Engineer: The target is a RapZ C-terminal domain-containing protein from Katanobacteria, possibly a single domain of it: MKKVHIHTFGGAIAGNKAPPSPTSRPWDLCLNVMHLKDPHDSGLKPETQKIFLGLNVEAVEFISSFADFTVRGVLEEFDEAAVAINCWCGWARSVSLAEILASYWRESGLEVDVVHLHHDVKPPHMYESELIGD

The starting binder is this nanobody: QVQLVESGGGLVQAGGSLRLSCAASGFTLSLYNVHWYRQAPGKEREWVAAINGLTGGTHYADSVKGRFTISRDNAKNTVYLQMNSLKPEDTAVYYCNVMKIDVESGYKLYWGQGTQVTVSS

This is the structural model for those sequences.
């Protein structure tokens, strides 16, 4: 019955503005993870997600706990919650975090819909190679 | 070693009360959000309640709101679920859970072993 929507996007493509929420309400949470350490591979791969976690352990624990508690609060009032997550290209960091959160929420018994708006069709290395990292 | 142990379950008559405990070892529980879940035979796991480790804020599922209270005792590294006005439909195995990342094994959900609550009519 309770459902969570997670949409990921690329700030380079969407101008750091989340696309429209999939519900009748605004996004309940928008997470910009562009400053987290980049695993430099598709976030759809479990191996990439593990690398992402290892690079960013404390940040991911904090962000995930915050997102989870926010979503639980929203689900007290509504049947659906909506979370937007972005990094620069929408390929590695935001996708990794979204898949990690989705796995957690599904294991906890929530229905989760994940949409990666900017993961496919573009050569991700071209976007990453054009970025000046920190 | 990271471990969560639930206790306090048992058989109780409808309308009665129980207090469940979730004791943590190997890490500081107050640094994490702690959740209670339950699973009845043949049903999917259901979220029950959560407490924010930093703020002490709480959230409850609609089915238990007003009857259950989640709380913590940081000195004992323990979280509690006080269950009042128990109903037969509260019968389930109750689990506590945190999201804690173990870099060597990847991220994991740390679940306790569960404690059985049975509410007779």
């Amino acid at each position: 019955m309770k459902k969570v929507h997670i949409h990921t996007f690329g700030g380079a493509i969407a101008g750091n503005k989340a696309p429209p929420s999939p519900t009748s309400r605004p996004w309940d949470l928008c997470l910009n993870v562009m400053h987290l350490k980049d695993p430099h591979d598709s976030g759809l791969k479990p191996e990439t997600q593990k690398i992402f976690l290892g690079l960013n352990v404390e940040a991911v624990e904090f962000i995930s706990s915050f997102a989870d508690f926010t979503v639980r609060g929203v689900l007290e009032e509504f049947d659906e919650a909506a979370v937007a997550i972005n990094c620069w290209c929408g390929w590695a960091r935001s996708v990794s975090l979204a898949e990690i959160l989705a796995s957690y929420w599904r294991e906890s018994g929530l229905e989760v819909d994940v949409v990666h708006l900017h993961h496919d069709v573009k050569p991700p290395h071209m976007y990453e190679s054009e970025l000046i990292g920190d | 070693q990271v471990q969560l142990v639930e206790s306090g379950g048992g058989l109780v008559q409808a309308g009665g009360s129980l207090r469940l405990s979730c004791a943590a070892s190997g890490f500081t529980l107050s640094l994490y959000n702690v959740h209670w879940y339950r699973q009845a035979p043949g049903k999917e796991r259901e979220w029950v309640a959560a407490i924010n480790g930093l703020t002490g804020g709480t959230h409850y599922a609609d089915s238990v709101k007003g009857r259950f209270t989640i709380s913590r005792d940081n000195a004992k590294n323990t979280v509690y679920l006080q269950m009042n006005s128990l109903k037969p439909e509260d019968t389930a195995v109750y689990y506590c859970n945190v999201m804690k990342i173990d870099v060597e094994s990847g991220y994991k959900l740390y679940w306790g072993q569960g404690t059985q609550v049975t509410v007779s009519s």

How does it sit?

Analyst: All structures and binding outcomes here are predictions, with no measurements behind them. Numbering runs sequentially along each chain, without an antibody scheme.

The nanobody lies across target helices. Its N33, A50, N52 and H59 gather around target F69, while its H35 hydrogen-bonds to target D68. In CDR3, I101 rests against target L53, V57, V60 and E61, and M99 and L109 meet target Y104. Framework residues reach target R72, E76 and E107.

Engineer: What does Y107Q do in CDR3?

Analyst: It is predicted to weaken binding. The tyrosine lies against target L53 and I100, whereas glutamine finds no lasting partner, probably because it lacks the ring's broad surface.

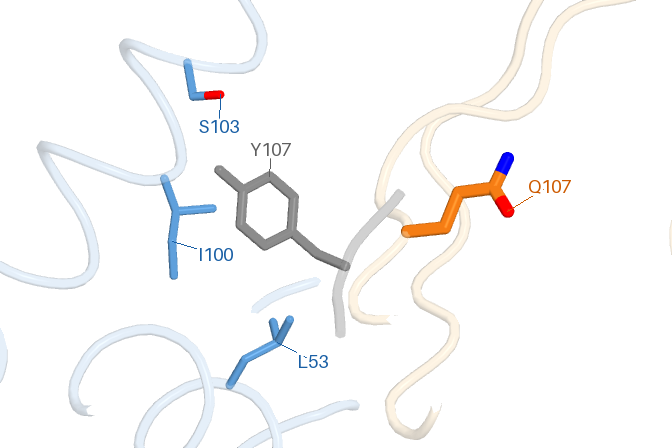
Y107Q near target L53, I100 and S103, with the old side chain gray, the new one orange and target residues blue. Only one of the repeated predictions is pictured each time, with dashes for its possible hydrogen bonds; only those that persist from model to model count as bonds in the text.

Engineer: How about N52L+I101V?

Analyst: That pair is predicted to be severely damaging. In the starting design, CDR2's N52 touches target F69 and binder I101 covers the patch around target V60. With both changed, the nanobody cannot be placed reliably, and neither change can be singled out.

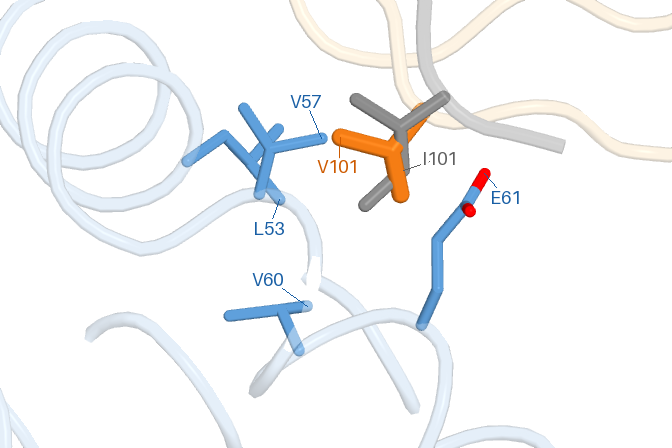
I101V beside target L53, V57, V60 and E61.

Engineer: And N33P, in CDR1?

Analyst: Predicted binding is much weaker. N33 touches target F69 and hydrogen-bonds to the backbone of target S65. Proline cannot donate that bond and may distort the loop, although there is no dependable bound structure to confirm this.

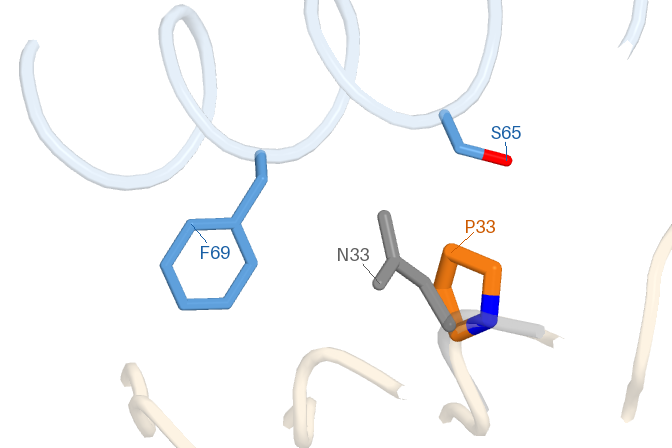
N33P with target S65 and F69.

Engineer: What happens with T28S+L54Q?

Analyst: It is predicted to strengthen binding, so this design becomes the current lead. Neither position 28 in CDR1 nor 54 in CDR2 holds a stable target contact before or after. The contacts do not explain the gain or show which change supplies it.

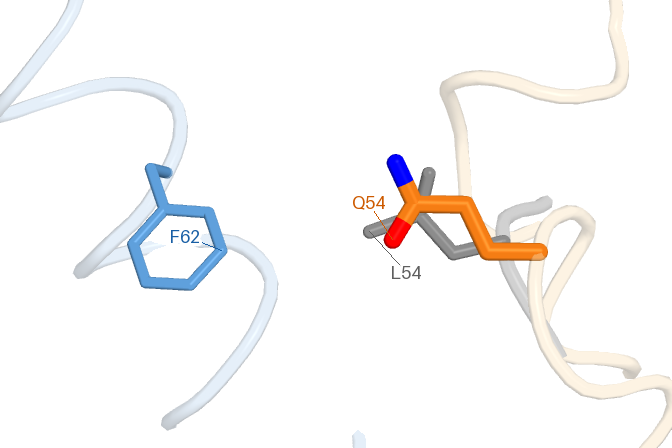
L54Q shown with target F62.

Engineer: What if that lead takes I51K?

Analyst: The change is predicted to be damaging. Either side chain at this CDR2 position only grazes target F69, and binder E104 even gains a backbone hydrogen bond to target K50. The cost may lie within the nanobody, where isoleucine could support the loop.

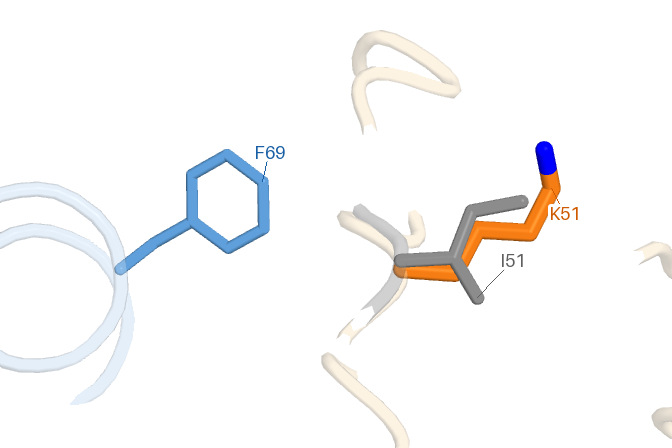
I51K near target F69.

Engineer: How does N52V fare?

Analyst: It is predicted to weaken binding greatly. Asparagine sits against target F69, but the valine design has no convincing placement. Greater hydrophobicity is apparently not enough beside this ring, and asparagine's shape or polarity may matter.

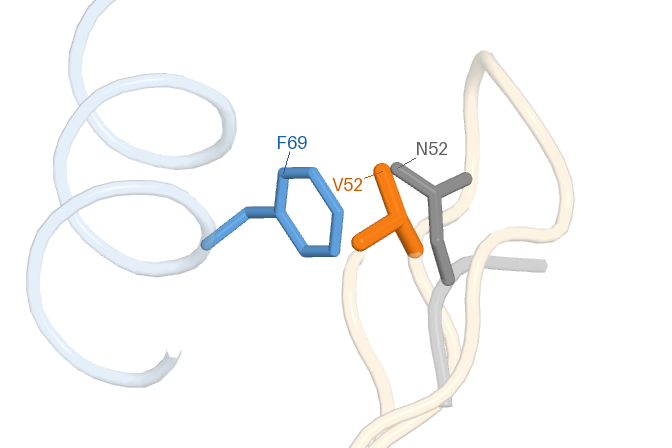
N52V alongside target F69.

Engineer: What about M99R+L109H, both in CDR3?

Analyst: A large loss of binding is predicted. Arginine keeps methionine's contact with target Y104, drops target S64 and hydrogen-bonds to the backbone of target I100. Histidine keeps leucine's partners, target Y104 and E107, adding a bond to the latter. Other hydrogen bonds appear too, but binder K65 loses its salt bridge to target E76, and binder Y32 leaves target E61. The new bonds may not repay the cost of burying polar groups.

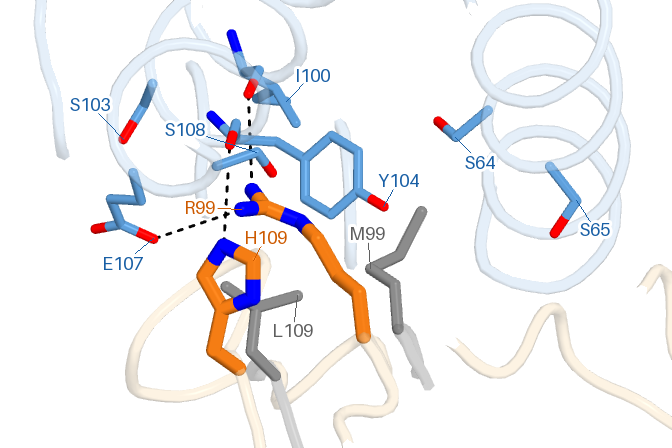
M99R+L109H among target S64, I100, Y104 and E107.

Engineer: And N52R+Y107I?

Analyst: Together they are predicted to weaken binding. Arginine still touches target F69, while position 107 trades target Y104, its partner in the current lead, for target I100. Binder D62 gains a salt bridge with target K2, but binder N33 and Y32 lose their packing against target F69 and E61, respectively. Those losses may outweigh the gain.

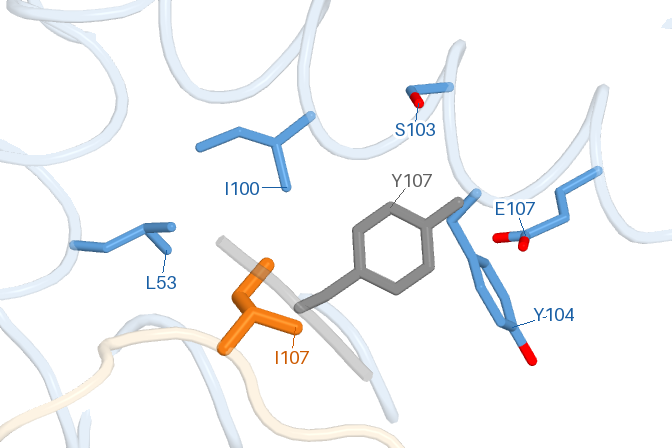
Y107I with target L53, I100, S103, Y104 and E107.

Engineer: What comes of N33Y+I101K?

Analyst: It is predicted to be highly damaging, with no trustworthy bound arrangement. Tyrosine may crowd the spot where asparagine bonds to target S65, and lysine brings charge to where isoleucine meets target L53 and V60. Either could be responsible.

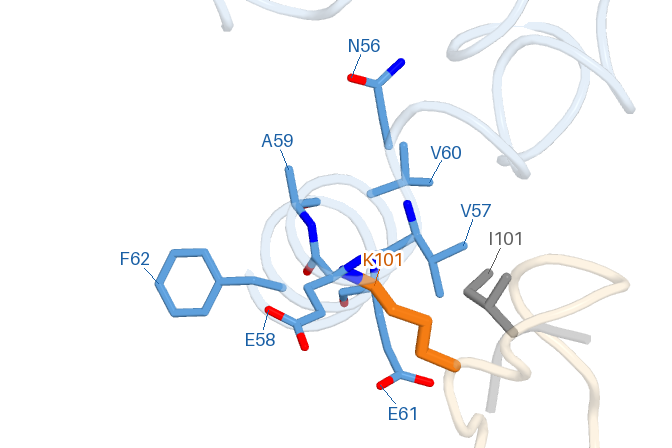
I101K laid onto the earlier design's pose, near target V57, V60 and E61.

Engineer: How does Y107E compare with the current lead?

Analyst: Binding is predicted to weaken. Tyrosine's contact with target Y104 disappears, and glutamate makes no steady replacement. As with glutamine, a flexible polar side chain seems a poor substitute for the ring.

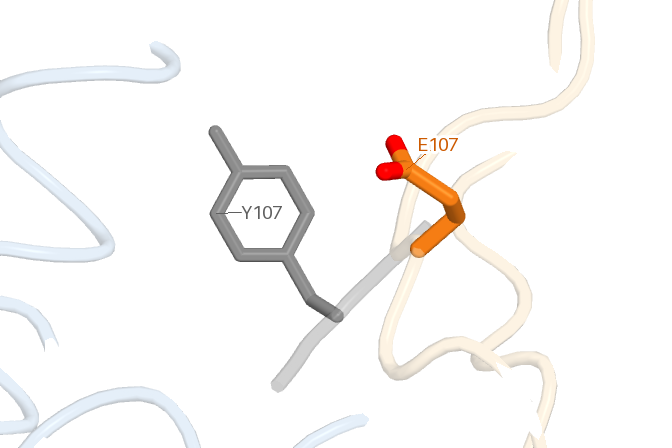
Y107E with the old binder laid onto the new pose and no target residue close enough to draw.

Engineer: What does N33R+T58S give?

Analyst: It is predicted to weaken binding sharply, and the nanobody's position becomes uncertain. CDR2's T58 only brushes target F69, whereas binder N33 engages both that ring and the target S65 backbone. Losing asparagine is the likelier cause, though this pair does not isolate it.

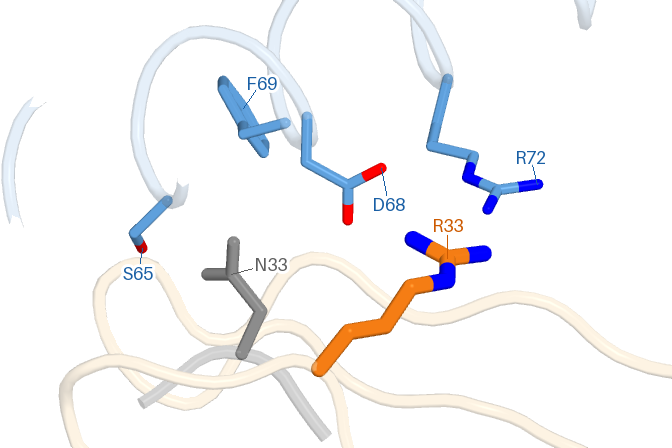
N33R near target S65, D68, F69 and R72.

Engineer: And G57E+I101M?

Analyst: This pair is predicted to be advantageous, and both changes join the current lead. In CDR2, glutamate lies against target F69, which glycine hardly reaches. Methionine keeps isoleucine's contacts with target L53, V60 and E61, including the bond from its own backbone to E61, and extends to target I100. Its flexible chain plausibly fits this largely hydrophobic patch better. Binder Y107 also gains a hydrogen bond to target S103, while binder M99 leaves target S64.

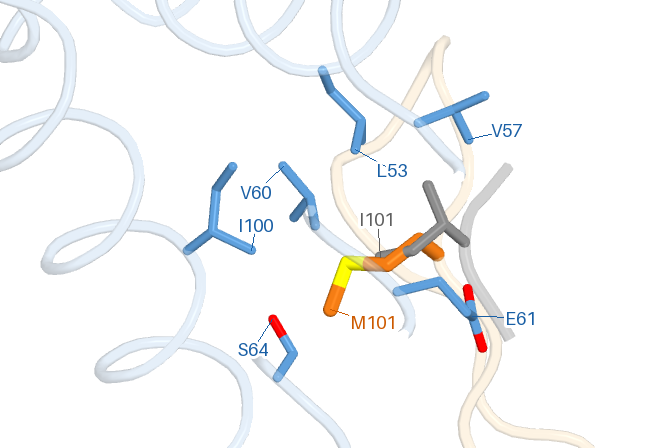
I101M among target L53, V57, V60, E61, S64 and I100.

Engineer: What about M101I, with binder E57 kept?

Analyst: The reversal is predicted to be very damaging. Isoleucine touches target V57 but no longer target I100. Despite new hydrogen bonds elsewhere, binder V103 leaves target G54 and binder Y107 loses its bond to the target S103 backbone. This isolates methionine's value in the current lead, without showing that G57E helps by itself.

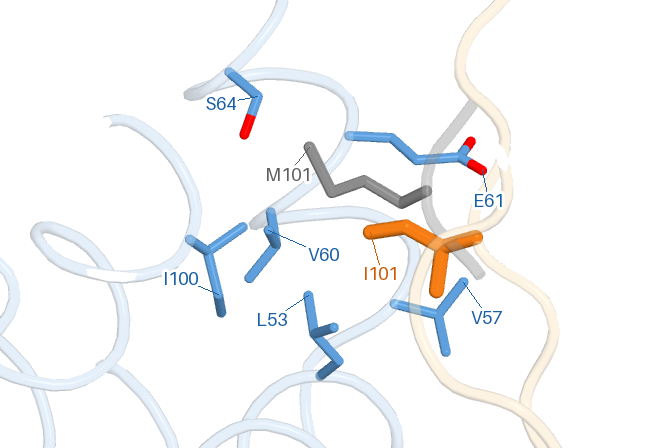
M101I with target L53, V57, V60, E61, S64 and I100.

Engineer: What does G106L do in CDR3?

Analyst: It is predicted to strengthen binding and is carried forward. Glycine only skims target L53 and I100, whereas leucine settles against target Q49, K50 and I100, probably filling unused space. Binder N33 gains a hydrogen bond to target D68, binder M101 reaches target S64, and the backbone of binder E104 bonds to target K50. Binder Y107 gives up some packing against target E107.

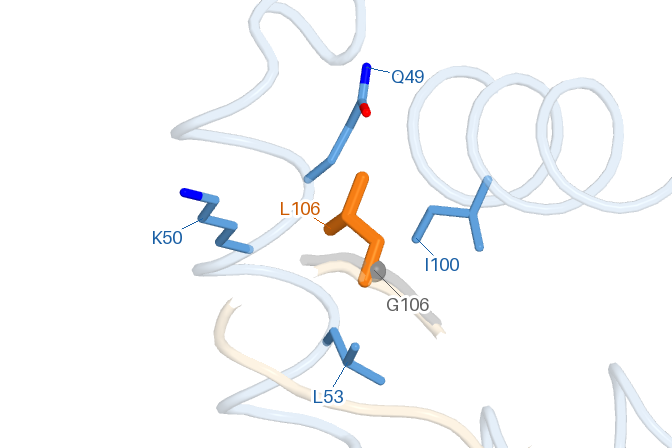
G106L beside target Q49, K50, L53 and I100.

Engineer: How about H35W+H59N?

Analyst: Weaker binding is predicted. In CDR1, tryptophan exchanges histidine's hydrogen bond to target D68 for packing against target D68, F69 and R72. In CDR2, asparagine keeps target F69 but loses target R72, G73 and the bond to E76. The links from binder N33 to target D68 and binder K65 to target E76 also go. Added bulk seems not to compensate for this polar network.

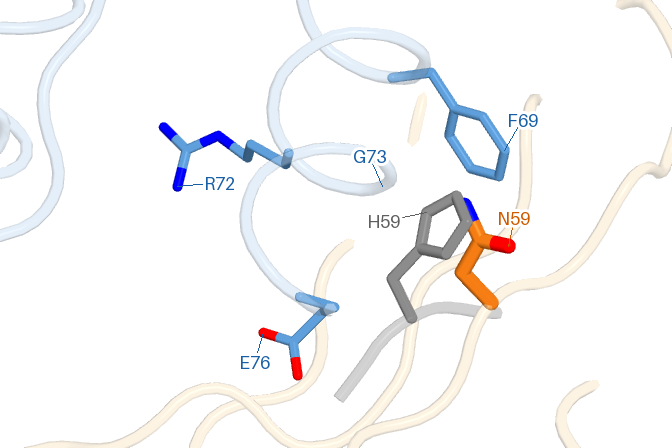
H59N near target F69, R72, G73 and E76.

Engineer: And Y107N?

Analyst: It is predicted to be strongly damaging. Tyrosine now lies against target S103 and Y104, hydrogen-bonding to their backbones and to the target S103 and E107 side chains. Asparagine keeps the Y104 contact and an S103 bond and adds one to the target I100 backbone, but seems too short to span the site. Binder N33 also loses its bond to target D68.

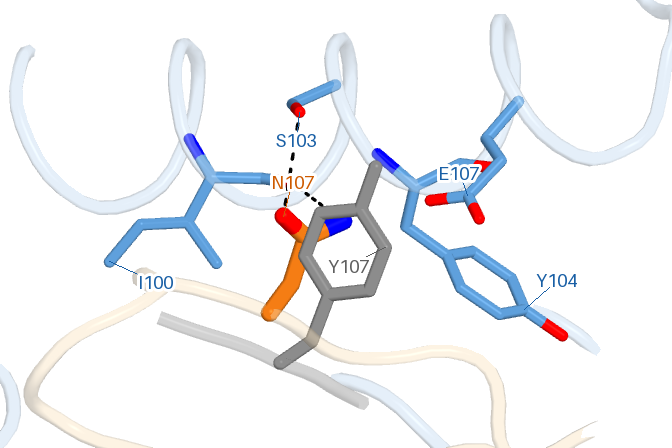
Y107N with target I100, S103, Y104 and E107.

Engineer: Which design is best overall?

Analyst: The one carrying T28S+L54Q+G57E+I101M+G106L, which has a confidently modelled interface and is predicted to bind far better than the start: QVQLVESGGGLVQAGGSLRLSCAASGFSLSLYNVHWYRQAPGKEREWVAAINGQTGETHYADSVKGRFTISRDNAKNTVYLQMNSLKPEDTAVYYCNVMKMDVESLYKLYWGQGTQVTVSS

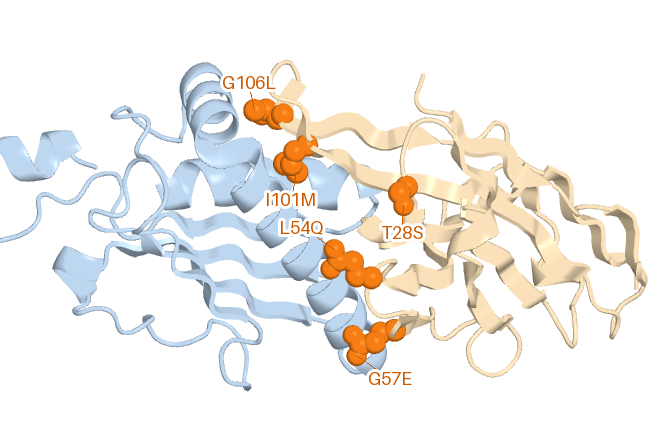
The whole final complex, with the target pale blue, the binder pale orange and side chains that differ from the start as orange spheres.

Engineer: So what does this target want from a binder?

Analyst: The predictions favor hydrophobic reach from CDR3: methionine at 101 spanning target L53, V60 and I100, and leucine at 106 against target Q49, K50 and I100. At binder 107 they favor tyrosine, which offers both a ring and hydrogen bonds around target S103 and Y104. Binder M99 and L109 fare better than the polar pair that replaces them.

Around target F69, they favor small amides, with asparagine at binder 33 and 52. They also favor keeping binder H35, H59 and K65 as polar partners for target D68 and E76. They argue against proline at binder 33, lysine at 51, valine at 52 and smaller polar residues at 107, and against assuming that a new hydrogen bond or salt bridge will repay the loss of an existing fit.